Researcher: The target is a superoxide dismutase from the leotiomyceta fungi, and the binder is a 64-residue minibinder.

Target: MSVEKYELPRLPYALDALEPAISGQIMDLHYNKHHQTYITNLNNALAAQAEAFQSKNLLKQIELQPAIRFNAGGHINHTLFWQSLSPASSGDSNIQAVAGSLHSAIVKKWGSFDNFKAKFEATALAIQGSGWAWLVKDTENSGTQLEITTSKDQDLPPGGKQIVLGVDMWEHAYYLQYYNNKKEYVSKIWSVINWKVAEKRFQGDAKTIYGELIGLASKL

Starting binder: MTLDEQAEAAYREFRALRRELGEGGPYSDEQKARQRAVHLKMIPADEVFAKNPALFARLRKYDF

Folding the sequences together gives this model.
Amino acid sequence: MSVEKYELPRLPYALDALEPAISGQIMDLHYNKHHQTYITNLNNALAAQAEAFQSKNLLKQIELQPAIRFNAGGHINHTLFWQSLSPASSGDSNIQAVAGSLHSAIVKKWGSFDNFKAKFEATALAIQGSGWAWLVKDTENSGTQLEITTSKDQDLPPGGKQIVLGVDMWEHAYYLQYYNNKKEYVSKIWSVINWKVAEKRFQGDAKTIYGELIGLASKL
Amino acid sequence: MTLDEQAEAAYREFRALRRELGEGGPYSDEQKARQRAVHLKMIPADEVFAKNPALFARLRKYDF
């Protein structure tokens, strides 16, 4: 049985390109250490699952699922996160310039872009422990309803919630730069959000969002 | 001390320091140094937790 093997995606910018919002030190550790760890553990767990499947070891197959789920979620979430960021100088953080449809939908739902940001920040800051804050499109109810939601640890949003934007609220995303001050991290990250990518996700489907990871994501 | 025990100790120290210092800042240079030192221990601890998510889930449940 062939086993899928994942690798670290290429970053579309230099490690220090998101300064001052996200330091090059954090980007180096977050991308090269933390994200790589999720990939290494995922690949190892999938190889062990293939071996357990061939040997008909059902108990081992069951025991492997928490590690597969955690590390697959970590890999997917961080891949999407890097795509959601862009240097401040790129112009991609100007939502009105690059994301007209999404901007209109946000204003319709929350009254203004500033109101949306305040709601998103409040939701992100309310997460207890490690997790992710998400802007999603609910495809099961009315098809275009935007929603702010969260997930625990490395979980993806619930099924039927199409990812538009995710912000990593794990301490490893901000602590070396912002220490315990999560509020400052969340307020500063807006300057490096790639709203062009968010617009494509808003307009597209699961293949647009996940690309080659769509098969892995569908299993979570 | 096992790697799991080292990771648990680092996590508990991290959570205790977070409770002590709060989230508001500003932080003194000494407080920043303490926070960085604990975070450096959390880097290998997070690797342990990625291998053993059940351990991580147990620790965060009792800390919250």
């Amino acid at each position: 049985m062939s086993v899928e093997k994942y690798e670290l995606p290429r970053l579309p910018y230099a490690l220090d390109a998101l300064e001052p919002a996200i330091s090059g030190q954090i980007m180096d550790l977050h991308y090269n250490k933390h994200h790589q760890t999720y990939i290494t553990n995922l690949n190892n767990a999938l190889a062990a699952q293939a071996e357990a499947f061939q040997s008909k070891n059902l108990l081992k197959q069951i025991e492997l699922q928490p590690a597969i789920r955690f590390n697959a979620g970590g890999h997917i979430n961080h891949t999407l996160f890097w795509q959601s960021l862009s240097p401040a100088s790129s112009g991609d953080s100007n939502i009105q310039a690059v994301a007209g449809s999404l901007h209109s939908a946000i204003v319709k739902k929350w009254g203004s872009f500033d109101n949306f940001k305040a709601k998103f920040e409040a939701t992100a800051l309310a997460i207890q422990g490690s997790g992710w804050a998400w802007l999603v499109k609910d495809t099961e109810n009315s098809g275009t309803q935007l929603e702010i939601t969260t997930s625990k640890d490395q979980d993806l949003p619930p099924g039927g919630k199409q990812i538009v934007l995710g912000v990593d609220m794990w301490e490893h995303a901000y602590y070396l730069q912002y220490y315990n001050n999560k509020k400052e991290y969340v307020s500063k990250i807006w300057s490096v959000i790639n709203w062009k990518v968010a617009e494509k996700r808003f307009q597209g489907d699961a293949k647009t969002i996940y690309g080659e990871l769509i098969g892995l994501a569908s299993k979570l | 001390m096992t790697l799991d025990e080292q990771a648990e100790a680092a996590y508990r120290e991290f959570r205790a320091l977070r409770r002590e210092l709060g989230e508001g800042g500003p932080y003194s240079d000494e407080q920043k140094a303490r926070q960085r030192a604990v975070h450096l221990k959390m880097i290998p601890a997070d690797e342990v937790f990625a291998k053993n998510p059940a351990l991580f889930a147990r620790l965060r449940k009792y800390d919250f």

Where does the binder sit?

Modeller: Across target helices bearing K33, H34, F70, E171, H172, Y175 and L176, and loops bearing D153, W170, Y179 and N180. The structures are computed, and every verdict on binding is a prediction from the modelled interface, not a measurement.

Researcher: In a binder loop, E23 rests against target N180 and forms a salt bridge with K182. Would E23Y be a gain or a loss for binding?

Modeller: A large predicted loss, so the start remains the incumbent, our best design so far. The variant has no reliable placement. Losing the charge or adding a bulky ring could be responsible.

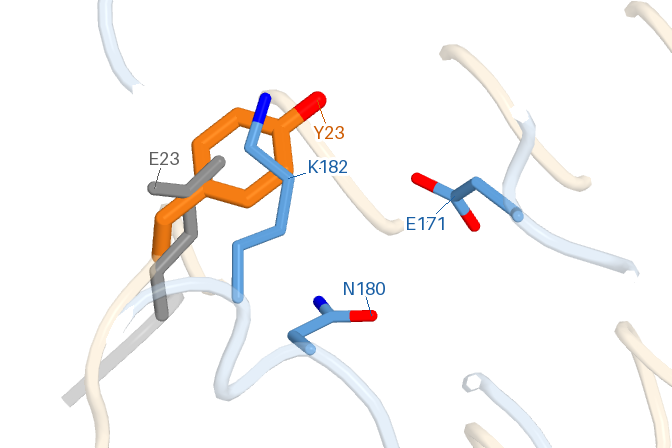
E23Y near target E171, N180 and K182, with the old side chain gray, the new one orange and target residues blue. Each close-up shows one of several predicted models, with close polar atoms joined by dashes; some don't hold up in repeat predictions, and the text doesn't count them.

Researcher: K32, in the binder's second helix, lies against target Y179. Would binding be better or worse after K32I?

Modeller: Neither, it should be similar, and the incumbent stays. Isoleucine still meets Y179, suggesting that the ring needs only the hydrocarbon part of lysine.

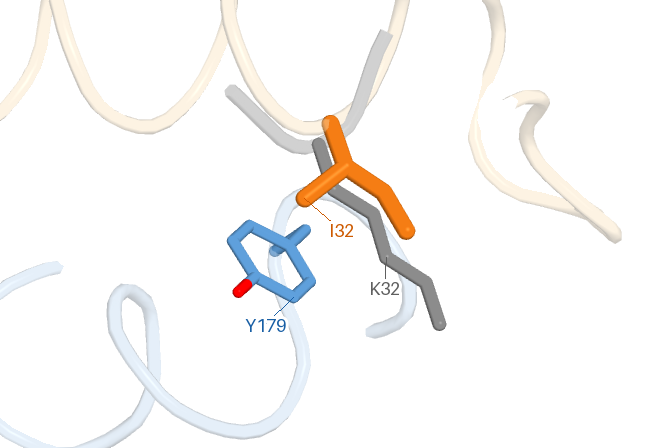
K32I beside target Y179.

Researcher: R18, in the first helix, hydrogen-bonds to target Y174 and N180 and sits near K182. Hypothetically, would R18Q make binding worse or better?

Modeller: Better, by prediction, and it becomes the incumbent. Glutamine hydrogen-bonds to target E171 and N180. The likely benefit is that it stays polar while removing a positive charge that repels K182.

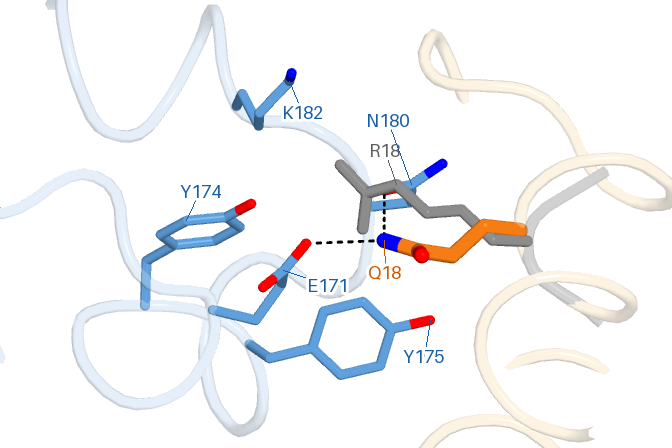
R18Q with target E171, Y174, Y175, N180 and K182.

Researcher: D46, in the second helix, only grazes target H34, W170 and H172. Would you expect D46E to help the binder engage?

Modeller: Yes, it should help, and it is carried forward. Glutamate settles against those same residues and hydrogen-bonds to H172. Its extra methylene probably gives the carboxylate the reach that aspartate lacks.

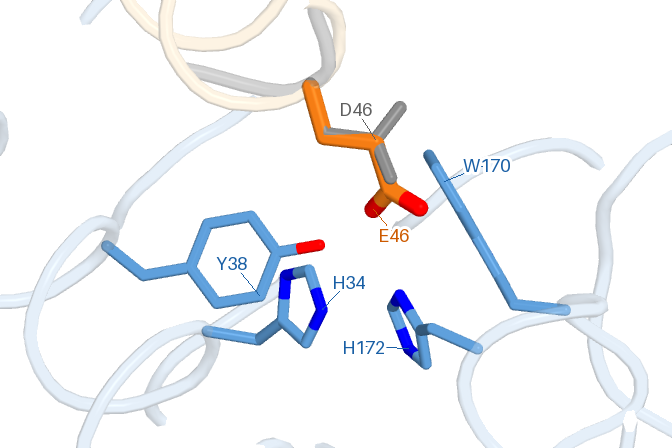
D46E with target H34, Y38, W170 and H172.

Researcher: Starting from that glutamate and its bond to target H172, describe how the E46K variant binds compared with the incumbent.

Modeller: It is predicted to bind far more weakly, with no dependable pose, so glutamate stays. Lysine cannot accept a hydrogen bond as a carboxylate does, and its charge may be unwelcome among the target's histidines.

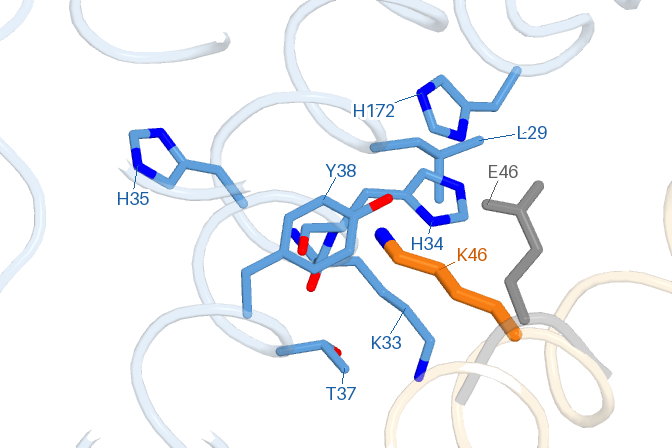
E46K laid onto the earlier design's pose, near target K33, H34, Y38 and H172.

Researcher: Next come R12I, Q35M and H39F together. R12, in the first helix, has no steady target contact. In the second, Q35 hydrogen-bonds to target Y175 and the N180 backbone and touches Y179, while H39 meets E171, H172, Y175 and L176. A gain or a loss?

Modeller: A predicted gain, and all three enter the incumbent. I12 still has no steady partner, M35 nestles against target Y175, Y179 and N180, and F39 keeps the histidine's neighbours. Nonpolar side chains plausibly suit this tyrosine and leucine patch, but no mutation can be credited alone. The gain comes despite binder E23 losing its salt bridge, so that bridge alone hardly explains the E23Y result.

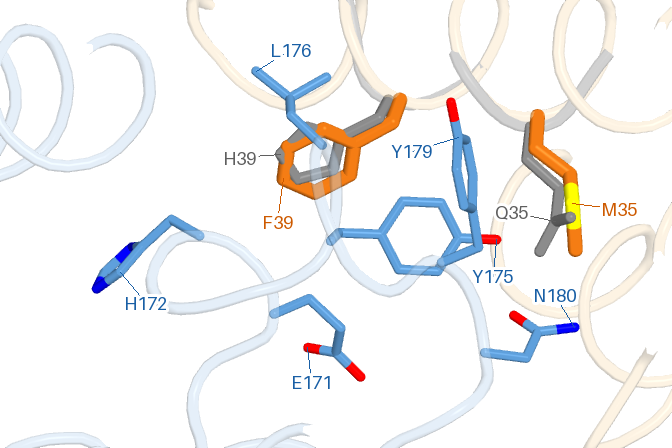
H39F and Q35M with target E171, H172, Y175, L176, Y179 and N180.

Researcher: With F39 against target E171, H172, Y175 and L176, would binding be better or worse after F39Y?

Modeller: It should be much the same, so phenylalanine stays. Tyrosine keeps most of those contacts and hydrogen-bonds to the target's H172 backbone. That bond may merely repay the cost of taking a hydroxyl out of water.

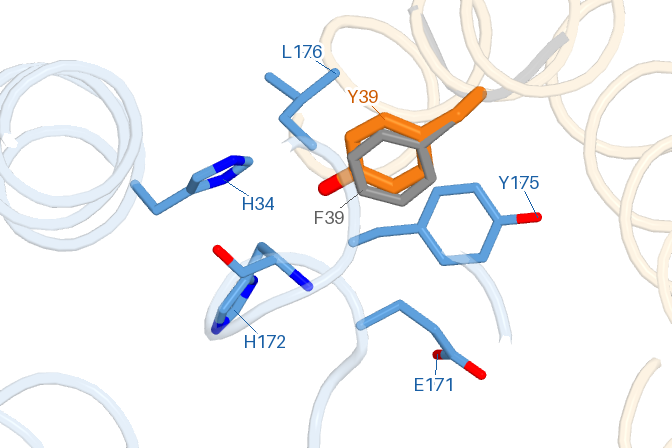
F39Y with target H34, E171, H172, Y175 and L176.

Researcher: Binder Y27, in a loop, and K32 both touch target Y179, and E46 bonds to H172. Hypothetically, would Y27H, K32L and E46R together make binding worse or better?

Modeller: Far worse in the prediction, with no trustworthy pose, and none is kept. E46R is the main suspect, since lysine there does similar damage alone, but this trial cannot clear the other two.

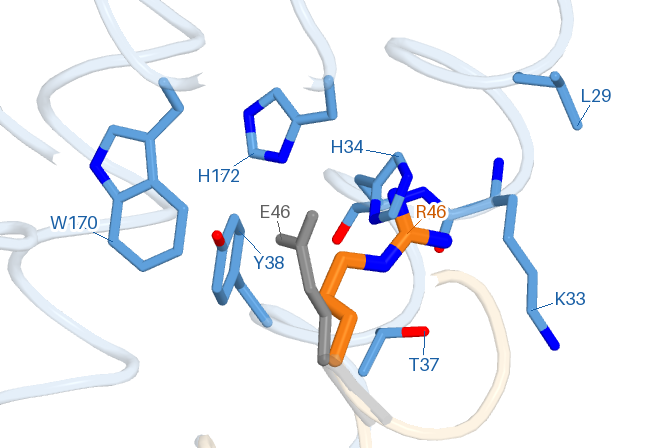
E46R laid onto the earlier design's pose, near target K33, H34, W170 and H172.

Researcher: G24, in a binder loop, just brushes target N181. Would you expect G24M to help engagement?

Modeller: No, predicted engagement seems unaffected, and glycine stays. Methionine finds no steady partner, so its added nonpolar surface probably goes unused.

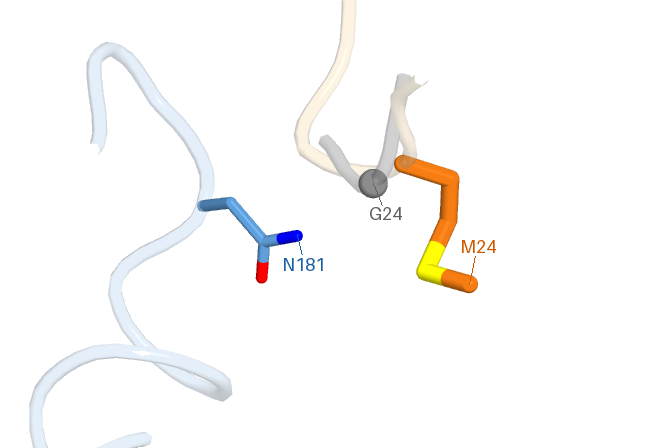
G24M near target N181.

Researcher: A50, in the second helix, touches target Y38 and F70, and its backbone bonds to N71. Describe how the A50Y variant compares with the incumbent.

Modeller: It is expected to bind about as well, so alanine stays. Tyrosine keeps those contacts, reaches target T37 and W170, and hydrogen-bonds to H34 and Y38. There is evidently room for a ring, but the contacts don't explain why it brings no benefit.

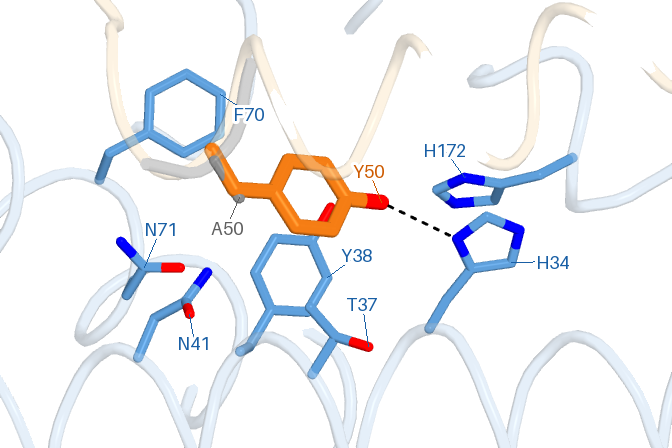
A50Y with target H34, T37, Y38, F70 and N71.

Researcher: Binder Q18 touches target N180, M35 lies against Y175, Y179 and N180, and E46 bonds to H172. Would Q18R, M35W and E46T together be a gain or a loss?

Modeller: A large computed loss, with no credible placement, so the incumbent stands. Arginine may restore the repulsion with target K182, tryptophan may crowd the tyrosines, and threonine is short and uncharged. Their shares cannot be separated.

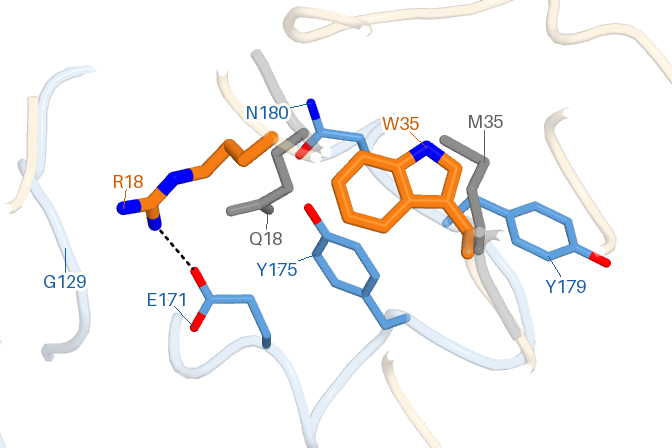
M35W and Q18R near target E171, Y175, Y179 and N180.

Researcher: R36, in the second helix, leans on target L176 and hydrogen-bonds to its backbone. Better or worse after R36F?

Modeller: Neither, binding should be similar, and arginine stays. Phenylalanine keeps the L176 contact without the bond, so covering the leucine may be sufficient.

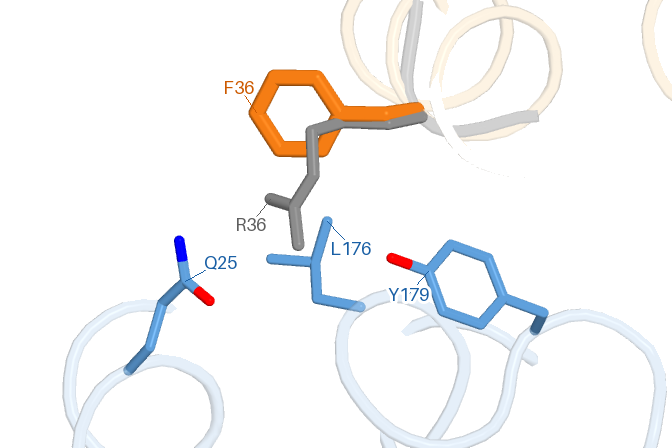
R36F with target Q25, L176 and Y179.

Researcher: F14, in the first helix, sits against target E171 and Y175. Hypothetically, would F14P make binding worse or better?

Modeller: Worse, by prediction, so it is dropped. Proline scarcely reaches Y175, and binder A50 loses its contacts with target Y38 and F70. Proline also lacks the backbone NH that a helix uses, so distortion may add to the lost packing.

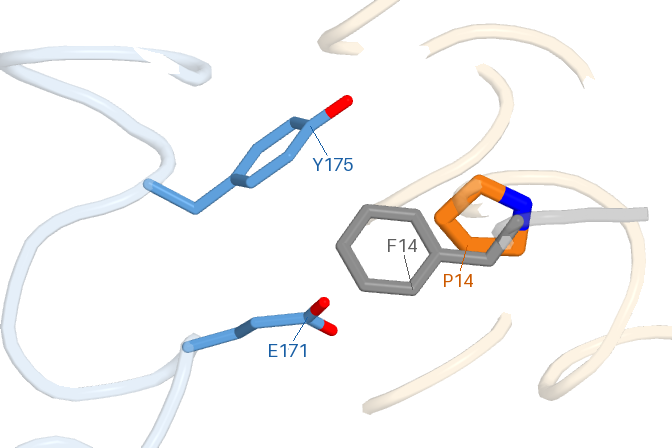
F14P beside target E171 and Y175.

Researcher: F56, in the third helix, contacts target F70, D153 and W170. Would you expect F56V to help engagement?

Modeller: No, it seems unaffected in the prediction, and the incumbent stays. Valine only skims D153, but binder R15 gains a hydrogen bond to target S130, and the backbones of binder F64 and target G129 bond too. These may compensate, or the ring may contribute little.

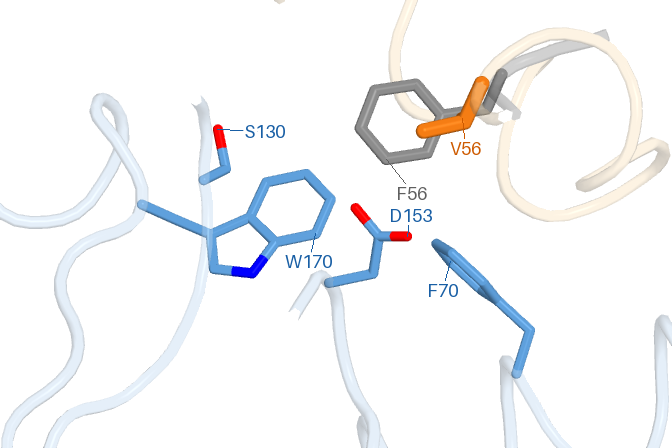
F56V with target F70, S130, D153 and W170.

Researcher: Back at F14, against target E171 and Y175, describe how the F14I variant compares with the incumbent.

Modeller: It is predicted to bind much as the incumbent does, and is not adopted. Isoleucine keeps both contacts. Set beside proline, this suggests the position needs nonpolar bulk that a helix can accommodate, aromatic or not.

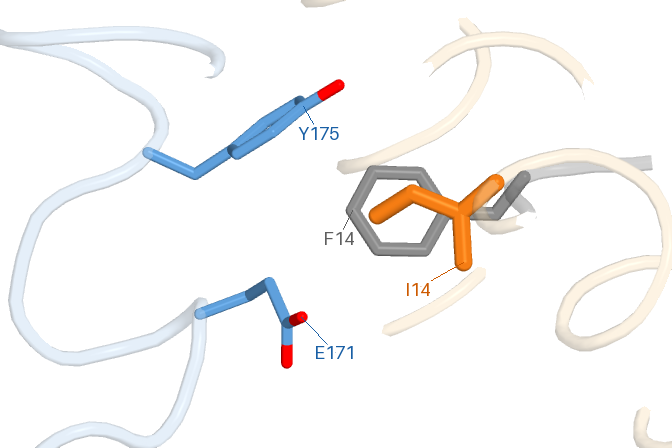
F14I beside target E171 and Y175.

Researcher: Binder E23 now just skims target N180, K51 in the second helix grazes N41, and F56 meets F70, D153 and W170. Would E23D, K51A and F56Y together be a gain or a loss?

Modeller: Neither one, as modelled, so none is kept. D23 rests on target N180, A51 still grazes N41, and Y56 keeps the ring's contacts while hydrogen-bonding to D153. These positions seem tolerant of such changes, though opposing effects could cancel.

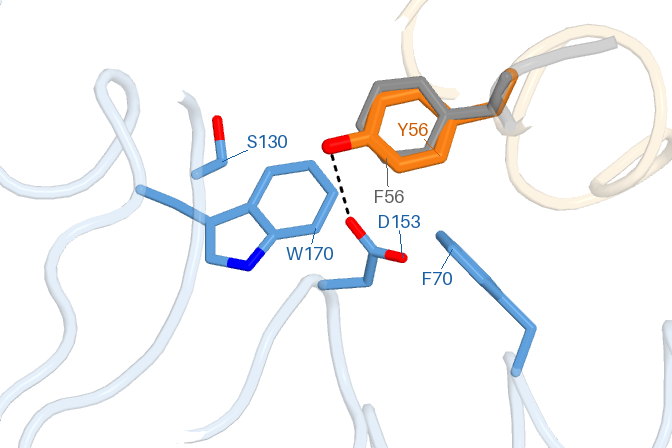
F56Y with target F70, S130, D153 and W170.

Researcher: Which design is best overall?

Modeller: The one carrying R12I, R18Q, Q35M, H39F and D46E. It has a confidently modelled interface and is predicted to bind far better than the start.

Final binder: MTLDEQAEAAYIEFRALQRELGEGGPYSDEQKARMRAVFLKMIPAEEVFAKNPALFARLRKYDF

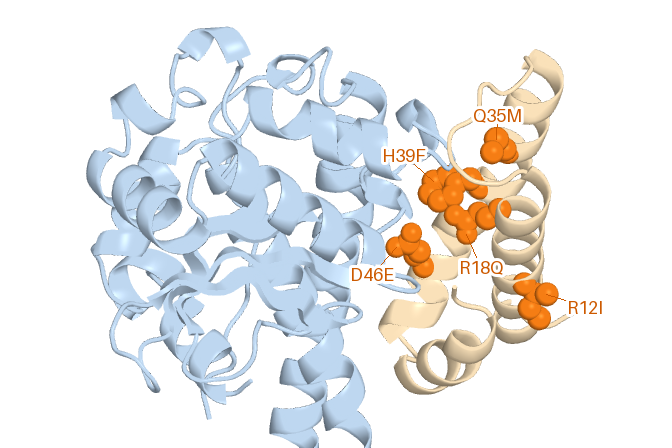
The whole final complex, with the target pale blue, the binder pale orange and side chains that differ from the start as orange spheres.

Researcher: What does this target want from a binder?

Modeller: The predictions favor glutamate at binder position 46, reaching target H34, W170 and H172, and neutral, polar glutamine at 18, beside target N180. They favor nonpolar cover over the target's E171 to Y179 stretch: phenylalanine or isoleucine at 14, methionine at 35 and an aromatic ring at 39, though M35 and F39 are supported only as a group with I12. Binder R15, E47 and R60 form salt bridges with target E171, K33 and D153, but no trial tests them.

Binder positions 24, 32, 36, 50 and 56 accept the single substitutions tried without predicted gain, so extra contacts alone are no promise of improvement. The predictions argue against a positive charge at 46 or 18, tyrosine at 23, and proline in the helix at 14.